Side-chain changes in a minibinder against a bacterial GNAT family acetyltransferase

A tyrosine on one strand of the target, a bacterial acetyltransferase of the GNAT family, marked the modelled binding site, where it lay against alanine, tyrosine, arginine and methionine side chains of a 71-residue minibinder. All structures and binding outcomes described here were computed, and none was measured.

Target sequence: MKVIRTTNADPRYRSLVRELDRFLAVTDGEDHGFYDQFNGSDDIPYVLVAEAEGEAVACGALKPYDPTTLEVKRMYTAEAYRGRGIAVRLLQELEAWARELGYRRLVLETGKRQVAAIRLYEKYGFSRMAENYGPYRTMDNSVCMERML

Starting binder sequence: GMSSAEIARRIRKIRRMIRKAQRMLEEVQEEGRRAAGSGGDPRAQYARRYREEMLEAAILYLQKKLARLQQ

Modelled complex:
């Protein structure tokens, strides 16, 4: 299994993001319209693809949020490859990249119903924020988490 | 099913959230104006634009939600 730093134009990444969007459309319910506006963005500057057995199977990305903070975006692992620690490998590489870029904090948002994702982030070392960040301060179904680097 | 009282409470909550998001957007825009006077860090400019876009999207979403409740 290999983790590759690439761009938002990479066809492997774009294909995985389409899978993620389809999954989120089912699970976000009535809030999908809001979240859809962010999931369609193609200007994310820091993109990872994971390959296993010659196939692109997972992705993750970082987006600048403020001078010391990057937002973790587009975390997705194809269903057949879940439970193999691939998401942890992606988070480790995203964290290493964030440190190389000089950032001191990671933040992320996920829906309250994404129980497995929340558990993964907590075990990795993210903590729930006392107050959500950005527009998620106005969203009841958002869970915001942070990790100091 | 929601009662008239429940609908009114939800409308008031959404209006408060819209005002909050509008104030946050004004703060980000003001930050950008101050930074323009001291030159531009491309990463900082990118991040400010992203925060603006997030808040603009949230305001639009909340306004749509409000309109549905007022039908």
């Amino acid at each position: 299994m290999k983790v590759i730093r690439t761009t938002n134009a990479d066809p492997r990444y774009r294909s995985l993001v389409r899978e993620l969007d389809r999954f989120l459309a089912v699970t976000d319910g009535e809030d999908h319209g809001f979240y859809d506006q962010f999931n369609g963005s193609d200007d994310i500057p820091y993109v990872l693809v994971a390959e296993a057995e010659g196939e692109a199977v997972a992705c993750g990305a970082l987006k600048p949020y403020d001078p010391t903070t990057l937002e973790v975006k587009r975390m997705y692992t194809a269903e057949a490859y879940r439970g193999r620690g691939i998401a942890v490998r992606l988070l480790q590489e995203l964290e290493a990249w964030a440190r190389e870029l000089g950032y001191r904090r990671l933040v992320l948002e996920t829906g309250k119903r994404q129980v497995a994702a929340i558990r993964l982030y907590e075990k990795y070392g993210f903590s729930r924020m006392a107050e959500n960040y950005g527009p998620y301060r106005t969203m009841d179904n958002s869970v915001c988490m942070e990790r100091m680097l | 099913g929601m009662s008239s009282a429940e609908i009114a409470r939800r409308i008031r909550k959404i209006r408060r959230m819209i005002r909050k998001a509008q104030r946050m957007l004004e703060e980000v825009q003001e930050e950008g104006r101050r930074a323009a006077g001291s030159g531009g860090d491309p990463r900082a400019q990118y991040a400010r634009r992203y925060r603006e876009e997030m808040l603009e999207a949230a305001i639009l979403y909340l306004q749509k939600k409000l309109a549905r409740l007022q039908q």

That target tyrosine was Tyr65. The binder's second helix ran past it and on toward target Phe34 and Phe38, while the first helix faced the target segment from Gly134 to Asp140. Each design was made from the current lead, the best binder up to that point, and compared with it.

The complex formed with the binder bearing Tyr46Gln and Tyr50Leu was predicted to be far looser than with the starting design. Binder Tyr46 had hydrogen-bonded to the backbone of target Asp43 and rested against Pro45, Lys63 and Pro64. Binder Tyr50 had lain against target Lys63 and Tyr65 and hydrogen-bonded to Glu71. The variant could not be placed reliably, but losing both rings, which combine broad packing surfaces with polar tips, was a plausible cause.

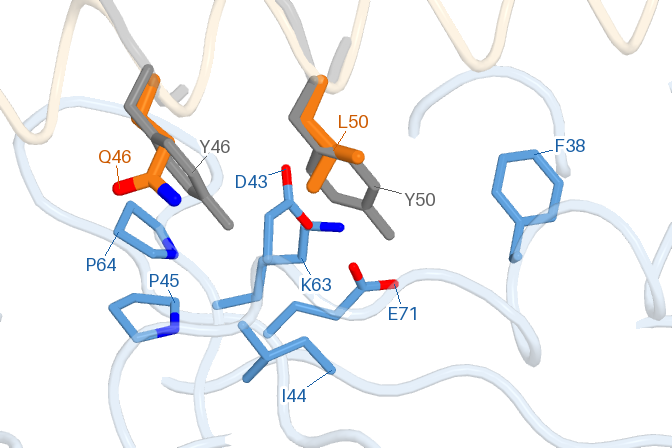
Tyr46Gln and Tyr50Leu overlaid on the earlier pose near target Asp43, Lys63, Pro64 and Glu71, with old side chains gray, new ones orange and target residues blue. In every panel, a dashed line is a polar contact in that particular model; a bond that most other predictions lack is treated as absent in the text.

The Tyr50Val and Met54Tyr mutant was expected to bind far less avidly than the starting design, and it had no dependable bound position. Valine cannot make the bond from binder Tyr50 to target Glu71, and a rigid tyrosine may have fitted poorly where flexible Met54 had nestled among target Phe38, Tyr65, Pro135 and Tyr136. Either change could have been responsible.

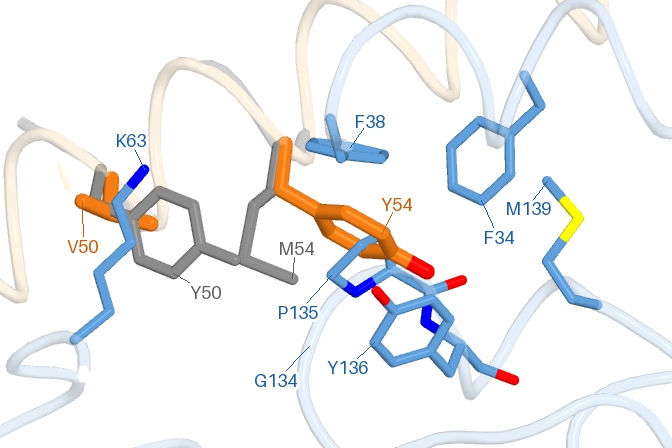
Tyr50Val and Met54Tyr overlaid on the earlier pose near target Phe38, Lys63, Pro135 and Tyr136.

Ala21Leu with Met54Leu held the advantage over the starting design in predicted binding and became the current lead. Binder Ala21 had only grazed target Thr138, whereas leucine packed against both Pro135 and Thr138. Binder Leu54 kept target Phe38 and Pro135 but gave up Tyr65 and Tyr136, and binder Lys20 stopped packing against target Arg137. The added nonpolar surface at position 21 may have outweighed these losses.

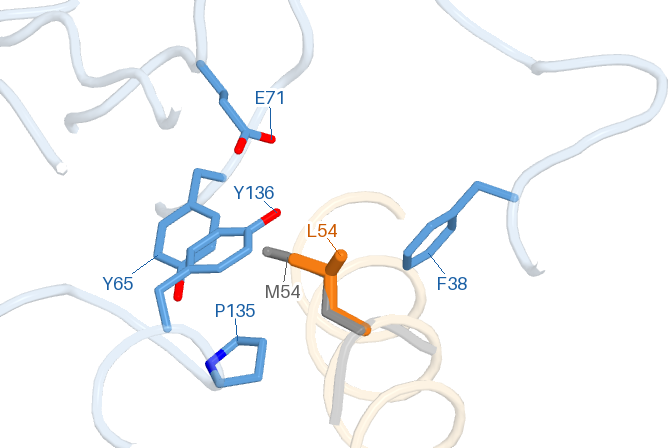
Met54Leu with target Phe38, Tyr65, Pro135 and Tyr136.

With Met17Lys and Glu53Gln added, the complex was predicted to be far tighter than with the current lead, and both changes were carried forward. Binder Met17 had simply leaned on target Thr138. Lysine kept that packing while adding a hydrogen bond to the Thr138 backbone and a salt bridge to target Asp140. Binder residue 53 only brushed target Phe38 before and after, although Glu53 had been near target Asp43 in the starting design. Both new attraction and relief of repulsion could therefore have contributed.

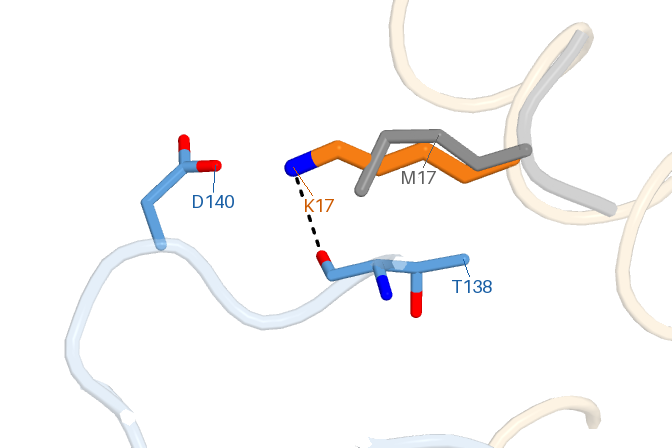
Met17Lys with target Thr138 and Asp140.

The Lys17Met and Leu21Ala mutant was expected to bind far less avidly than the current lead. These reversions removed the polar bonds to target Thr138 and Asp140 and the leucine's packing against Pro135 and Thr138, although binder Lys20 came to rest on Thr138. Because binder Gln53 and Leu54 remained, the result supported the value of Lys17 and Leu21 as a pair.

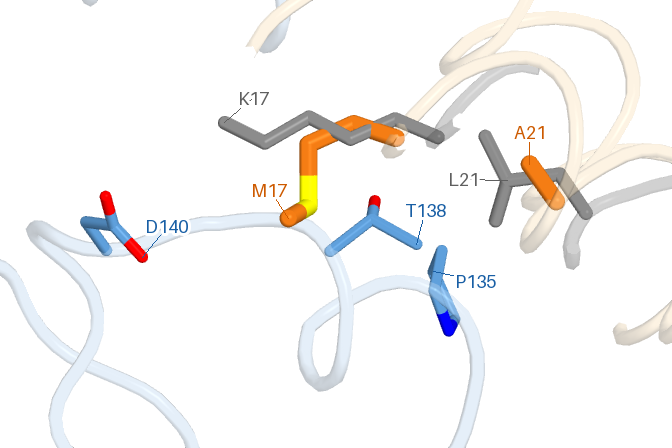
Lys17Met and Leu21Ala with target Pro135, Thr138 and Asp140.

For Arg43Trp with Ala58Arg, a large advantage in computed binding went to the current lead. Binder Arg43 had hydrogen-bonded to target Tyr103 and the Leu101 backbone, and binder Ala58 had sat against target Phe34. No trustworthy pose emerged, so it could only be inferred that a long, charged arginine might suit that aromatic surface poorly, or that tryptophan was too bulky at position 43.

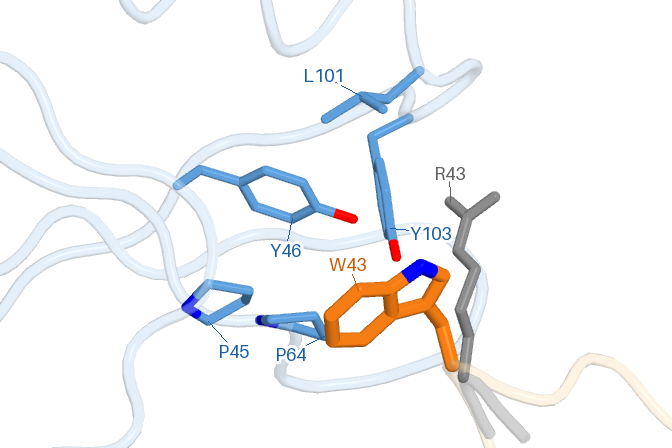
Arg43Trp overlaid on the earlier pose near target Pro64, Leu101 and Tyr103.

The complex with the binder bearing Lys20Ile and Arg51Ile was modelled as far looser than with the current lead. Binder Ile20 removed a positive charge near target Arg137 and packed against Thr138, which looked favorable. Binder Ile51 still touched target Tyr65 but lost arginine's hydrogen bond to its backbone. Binder Met24 and Tyr50 also lost their packing on target Arg137 and Tyr65, respectively, and binder Arg43 its bond to target Tyr103. The Arg51 bond may have helped to seat the whole helix.

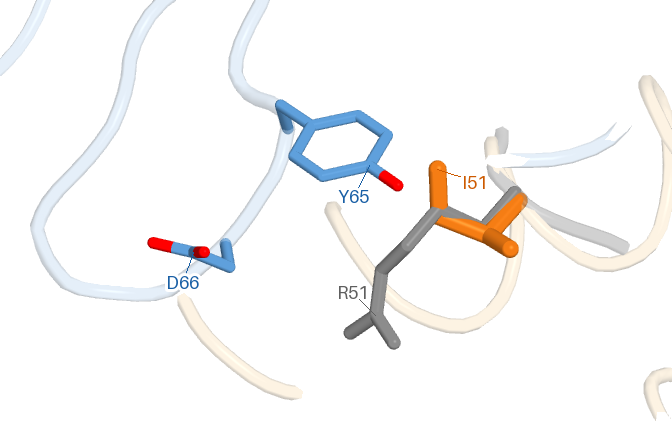
Arg51Ile with target Tyr65 and Asp66.

The Lys20Gln and Arg51Ala mutant was predicted to bind far less avidly than the current lead, and its placement was uncertain. Glutamine removed the like charge beside target Arg137, but alanine lacks both the reach and the hydrogen-bond donors that arginine had offered target Tyr65. That loss seemed the likelier cause, though a role for binder Lys20 could not be excluded.

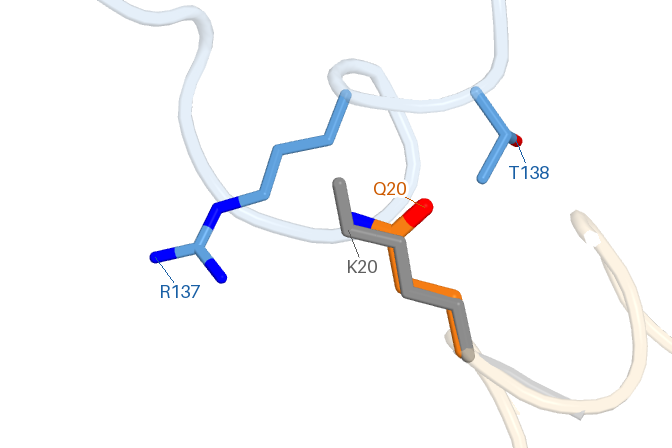
Lys20Gln with target Arg137 and Thr138.

When Arg51Glu with Ala58Leu was set against the current lead, predicted binding favored the lead by a wide margin. There was no reliable structure to explain this. Glutamate cannot donate a hydrogen bond to the target Tyr65 backbone and might have been repelled by neighboring Asp66, while leucine might have crowded target Phe34 where alanine had fitted.

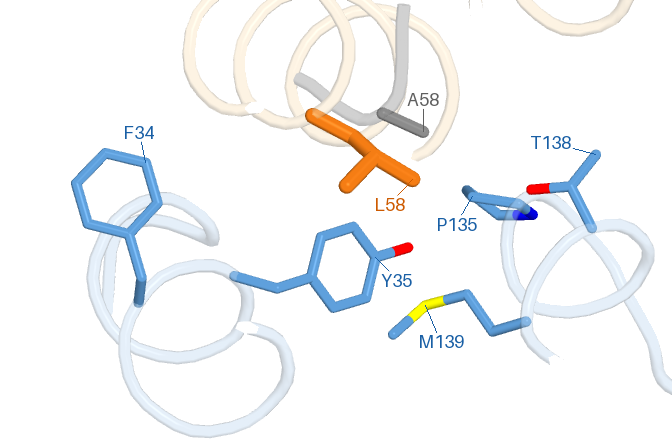
Ala58Leu with target Phe34, Tyr35, Pro135 and Met139.

The complex formed with Glu56Arg and Leu62Phe was predicted to be tighter than with the current lead, and this design took its place. Binder Leu62 had scarcely reached target Thr138, whereas the larger phenylalanine covered Thr138 and Met139, and binder Tyr61 regained packing against Met139. Binder residue 56 made no lasting contact in either form. The contacts pointed to the new ring, although a longer-range effect of the charge reversal remained possible.

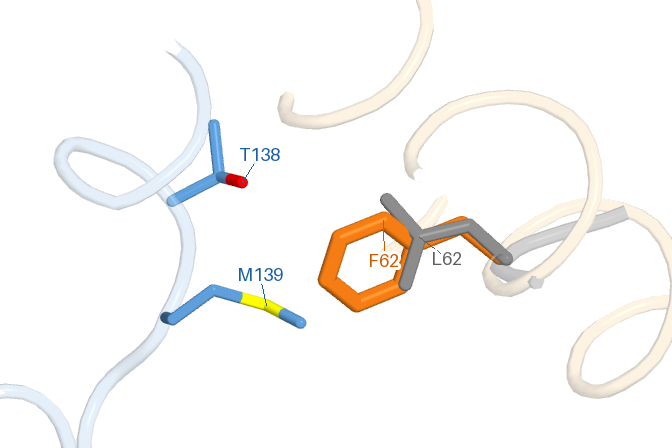
Leu62Phe with target Thr138 and Met139.

The Lys17Ala and Ala47Val mutant was expected to bind far less avidly than the current lead. Binder Ala17 lost the bonds to target Thr138 and Asp140, while binder Val47 met the same target residues as alanine had, Pro64, Tyr65 and Asp66. Nearby, binder Arg43 lost its bond to target Leu101, and binder Tyr46 traded a bond to target Asp43 for one to Lys63. Losing the lysine was probably costly, and valine's bulk may also have nudged the helix.

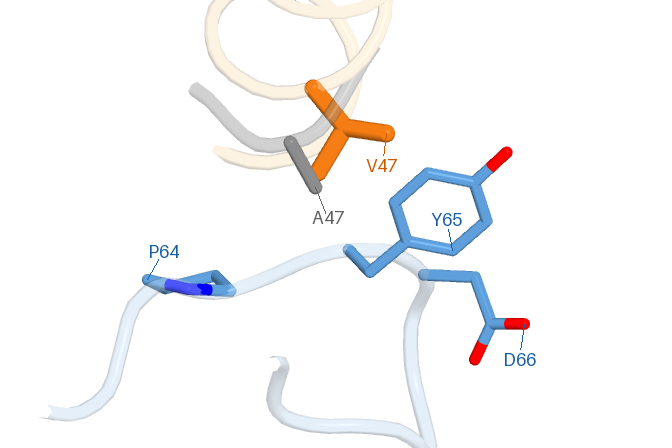
Ala47Val with target Pro64, Tyr65 and Asp66.

Arg43Thr with Phe62His tied with the current lead in predicted binding and was not kept. Binder Thr43 gave up target Leu101 and Tyr103 and settled against Pro64. Binder His62 lost target Met139 but stayed on Thr138, hydrogen-bonding to its side chain and backbone. Either both changes were tolerated or their effects offset each other.

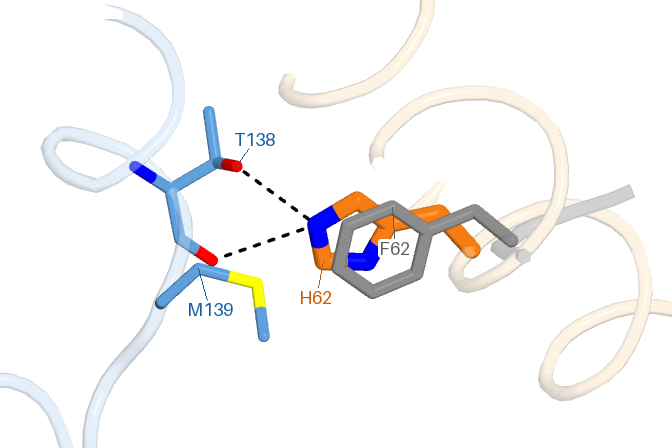
Phe62His with target Thr138 and Met139.

The complex with the binder bearing Arg43Leu and Phe62Tyr was modelled as about as tight as with the current lead, which stayed in place. Binder Leu43 only skimmed target Pro64 and Tyr103, while binder Tyr62 packed against and hydrogen-bonded to target Thr138. Packing on target Met139 was lost from binder positions 61 and 62. The contacts of Arg43 again appeared dispensable, at least alongside a polar ring at position 62.

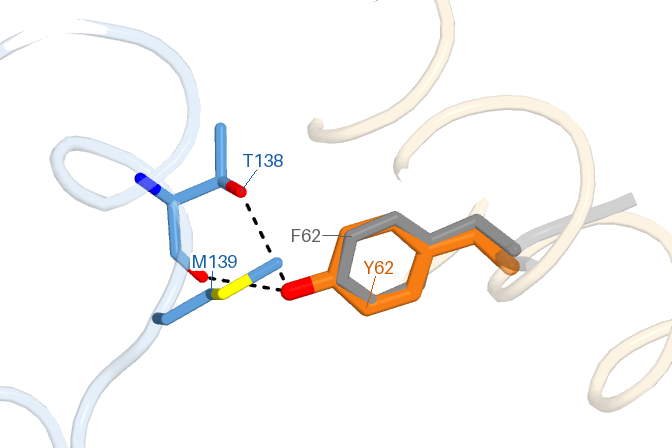
Phe62Tyr with target Thr138 and Met139.

The Lys13Phe and Arg51Phe mutant was predicted to bind far less avidly than the current lead, and no convincing bound arrangement was found. Phenylalanine could supply neither the salt bridge from binder Lys13 to target Asp140 nor the bond from binder Arg51 to the target Tyr65 backbone. Nonpolar bulk was apparently a poor substitute in one or both places.

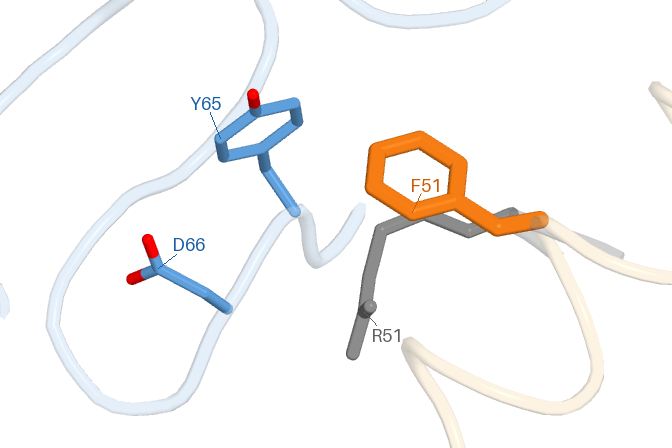
Arg51Phe with target Tyr65 and Asp66.

Between Leu54Met with Phe62Tyr and the current lead, computed binding was roughly a tie, and the lead was retained. Binder Met54 added target Tyr136 to its packing against Phe38 and Pro135, and binder Tyr62 hydrogen-bonded to target Thr138 while keeping Met139. Binder Tyr46 lost contact with target Pro45. The extra contacts brought no evident gain, suggesting that methionine and leucine served similarly at position 54.

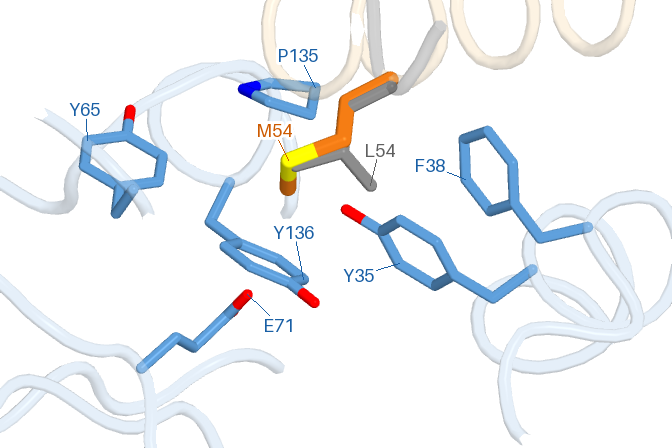
Leu54Met with target Phe38, Tyr65, Pro135 and Tyr136.

The complex formed with Arg43Ile and Tyr61Ser was predicted to be about as tight as with the current lead, and neither change was adopted. Binder Ile43 lay against target Pro64 instead of Leu101 and Tyr103. Binder Ser61 lost the tyrosine's bond to target Asp31 and its packing on Met139, and hardly reached Phe34. Binder Lys20 gained packing on target Thr138, but the contacts did not readily explain why these losses cost so little.

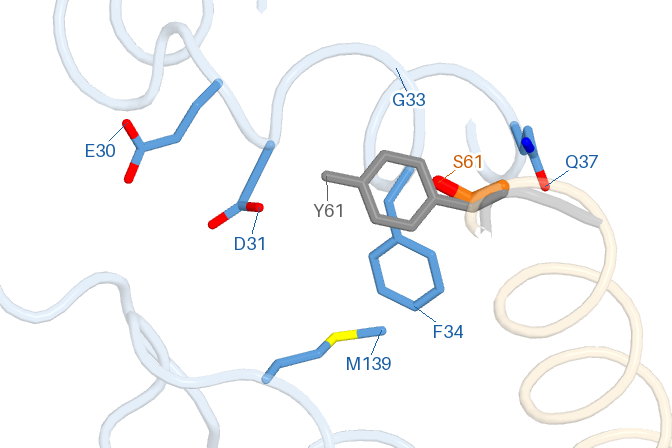
Tyr61Ser with target Asp31, Phe34, Gln37 and Met139.

The best design overall carried Met17Lys, Ala21Leu, Glu53Gln, Met54Leu, Glu56Arg and Leu62Phe. It was predicted to bind far better than the starting design, and its interface was modelled with confidence.

Final binder sequence: GMSSAEIARRIRKIRRKIRKLQRMLEEVQEEGRRAAGSGGDPRAQYARRYREQLLRAAILYFQKKLARLQQ

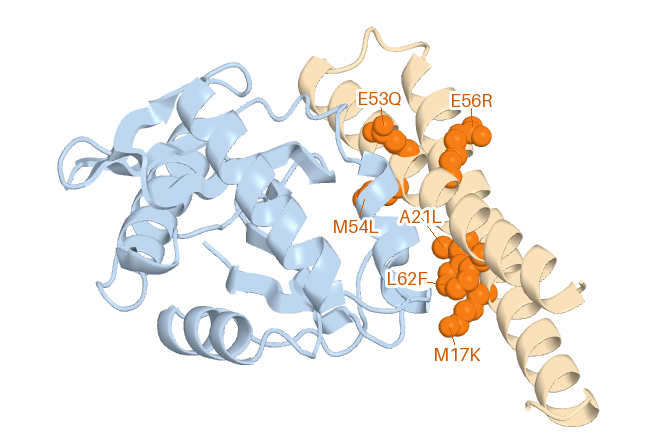
The whole final complex, with the target pale blue, the binder pale orange and the side chains that differ from the start as orange spheres.

Along the target strand around Tyr65, the predictions favored a binder with tyrosines at positions 46 and 50, a small alanine at 47, and an arginine at 51 that reached the target backbone. Opposite target Pro135 to Asp140, they favored lysines at binder positions 13 and 17 to pair with the aspartate, leucine at 21, and a ring at 62, where phenylalanine, tyrosine and histidine all appeared in comparable designs. Against target Phe38 and Phe34, they favored leucine or methionine at binder position 54 and alanine at 58. Binder position 43 accepted threonine, leucine or isoleucine, and position 61 accepted serine.

The predictions disfavored designs that replaced binder Tyr50, Arg51 or Lys17, enlarged Ala47 or Ala58, or placed tyrosine at position 54. Because every change was made with a partner, these preferences were best supported where they recurred, at binder positions 17, 50, 51 and 58.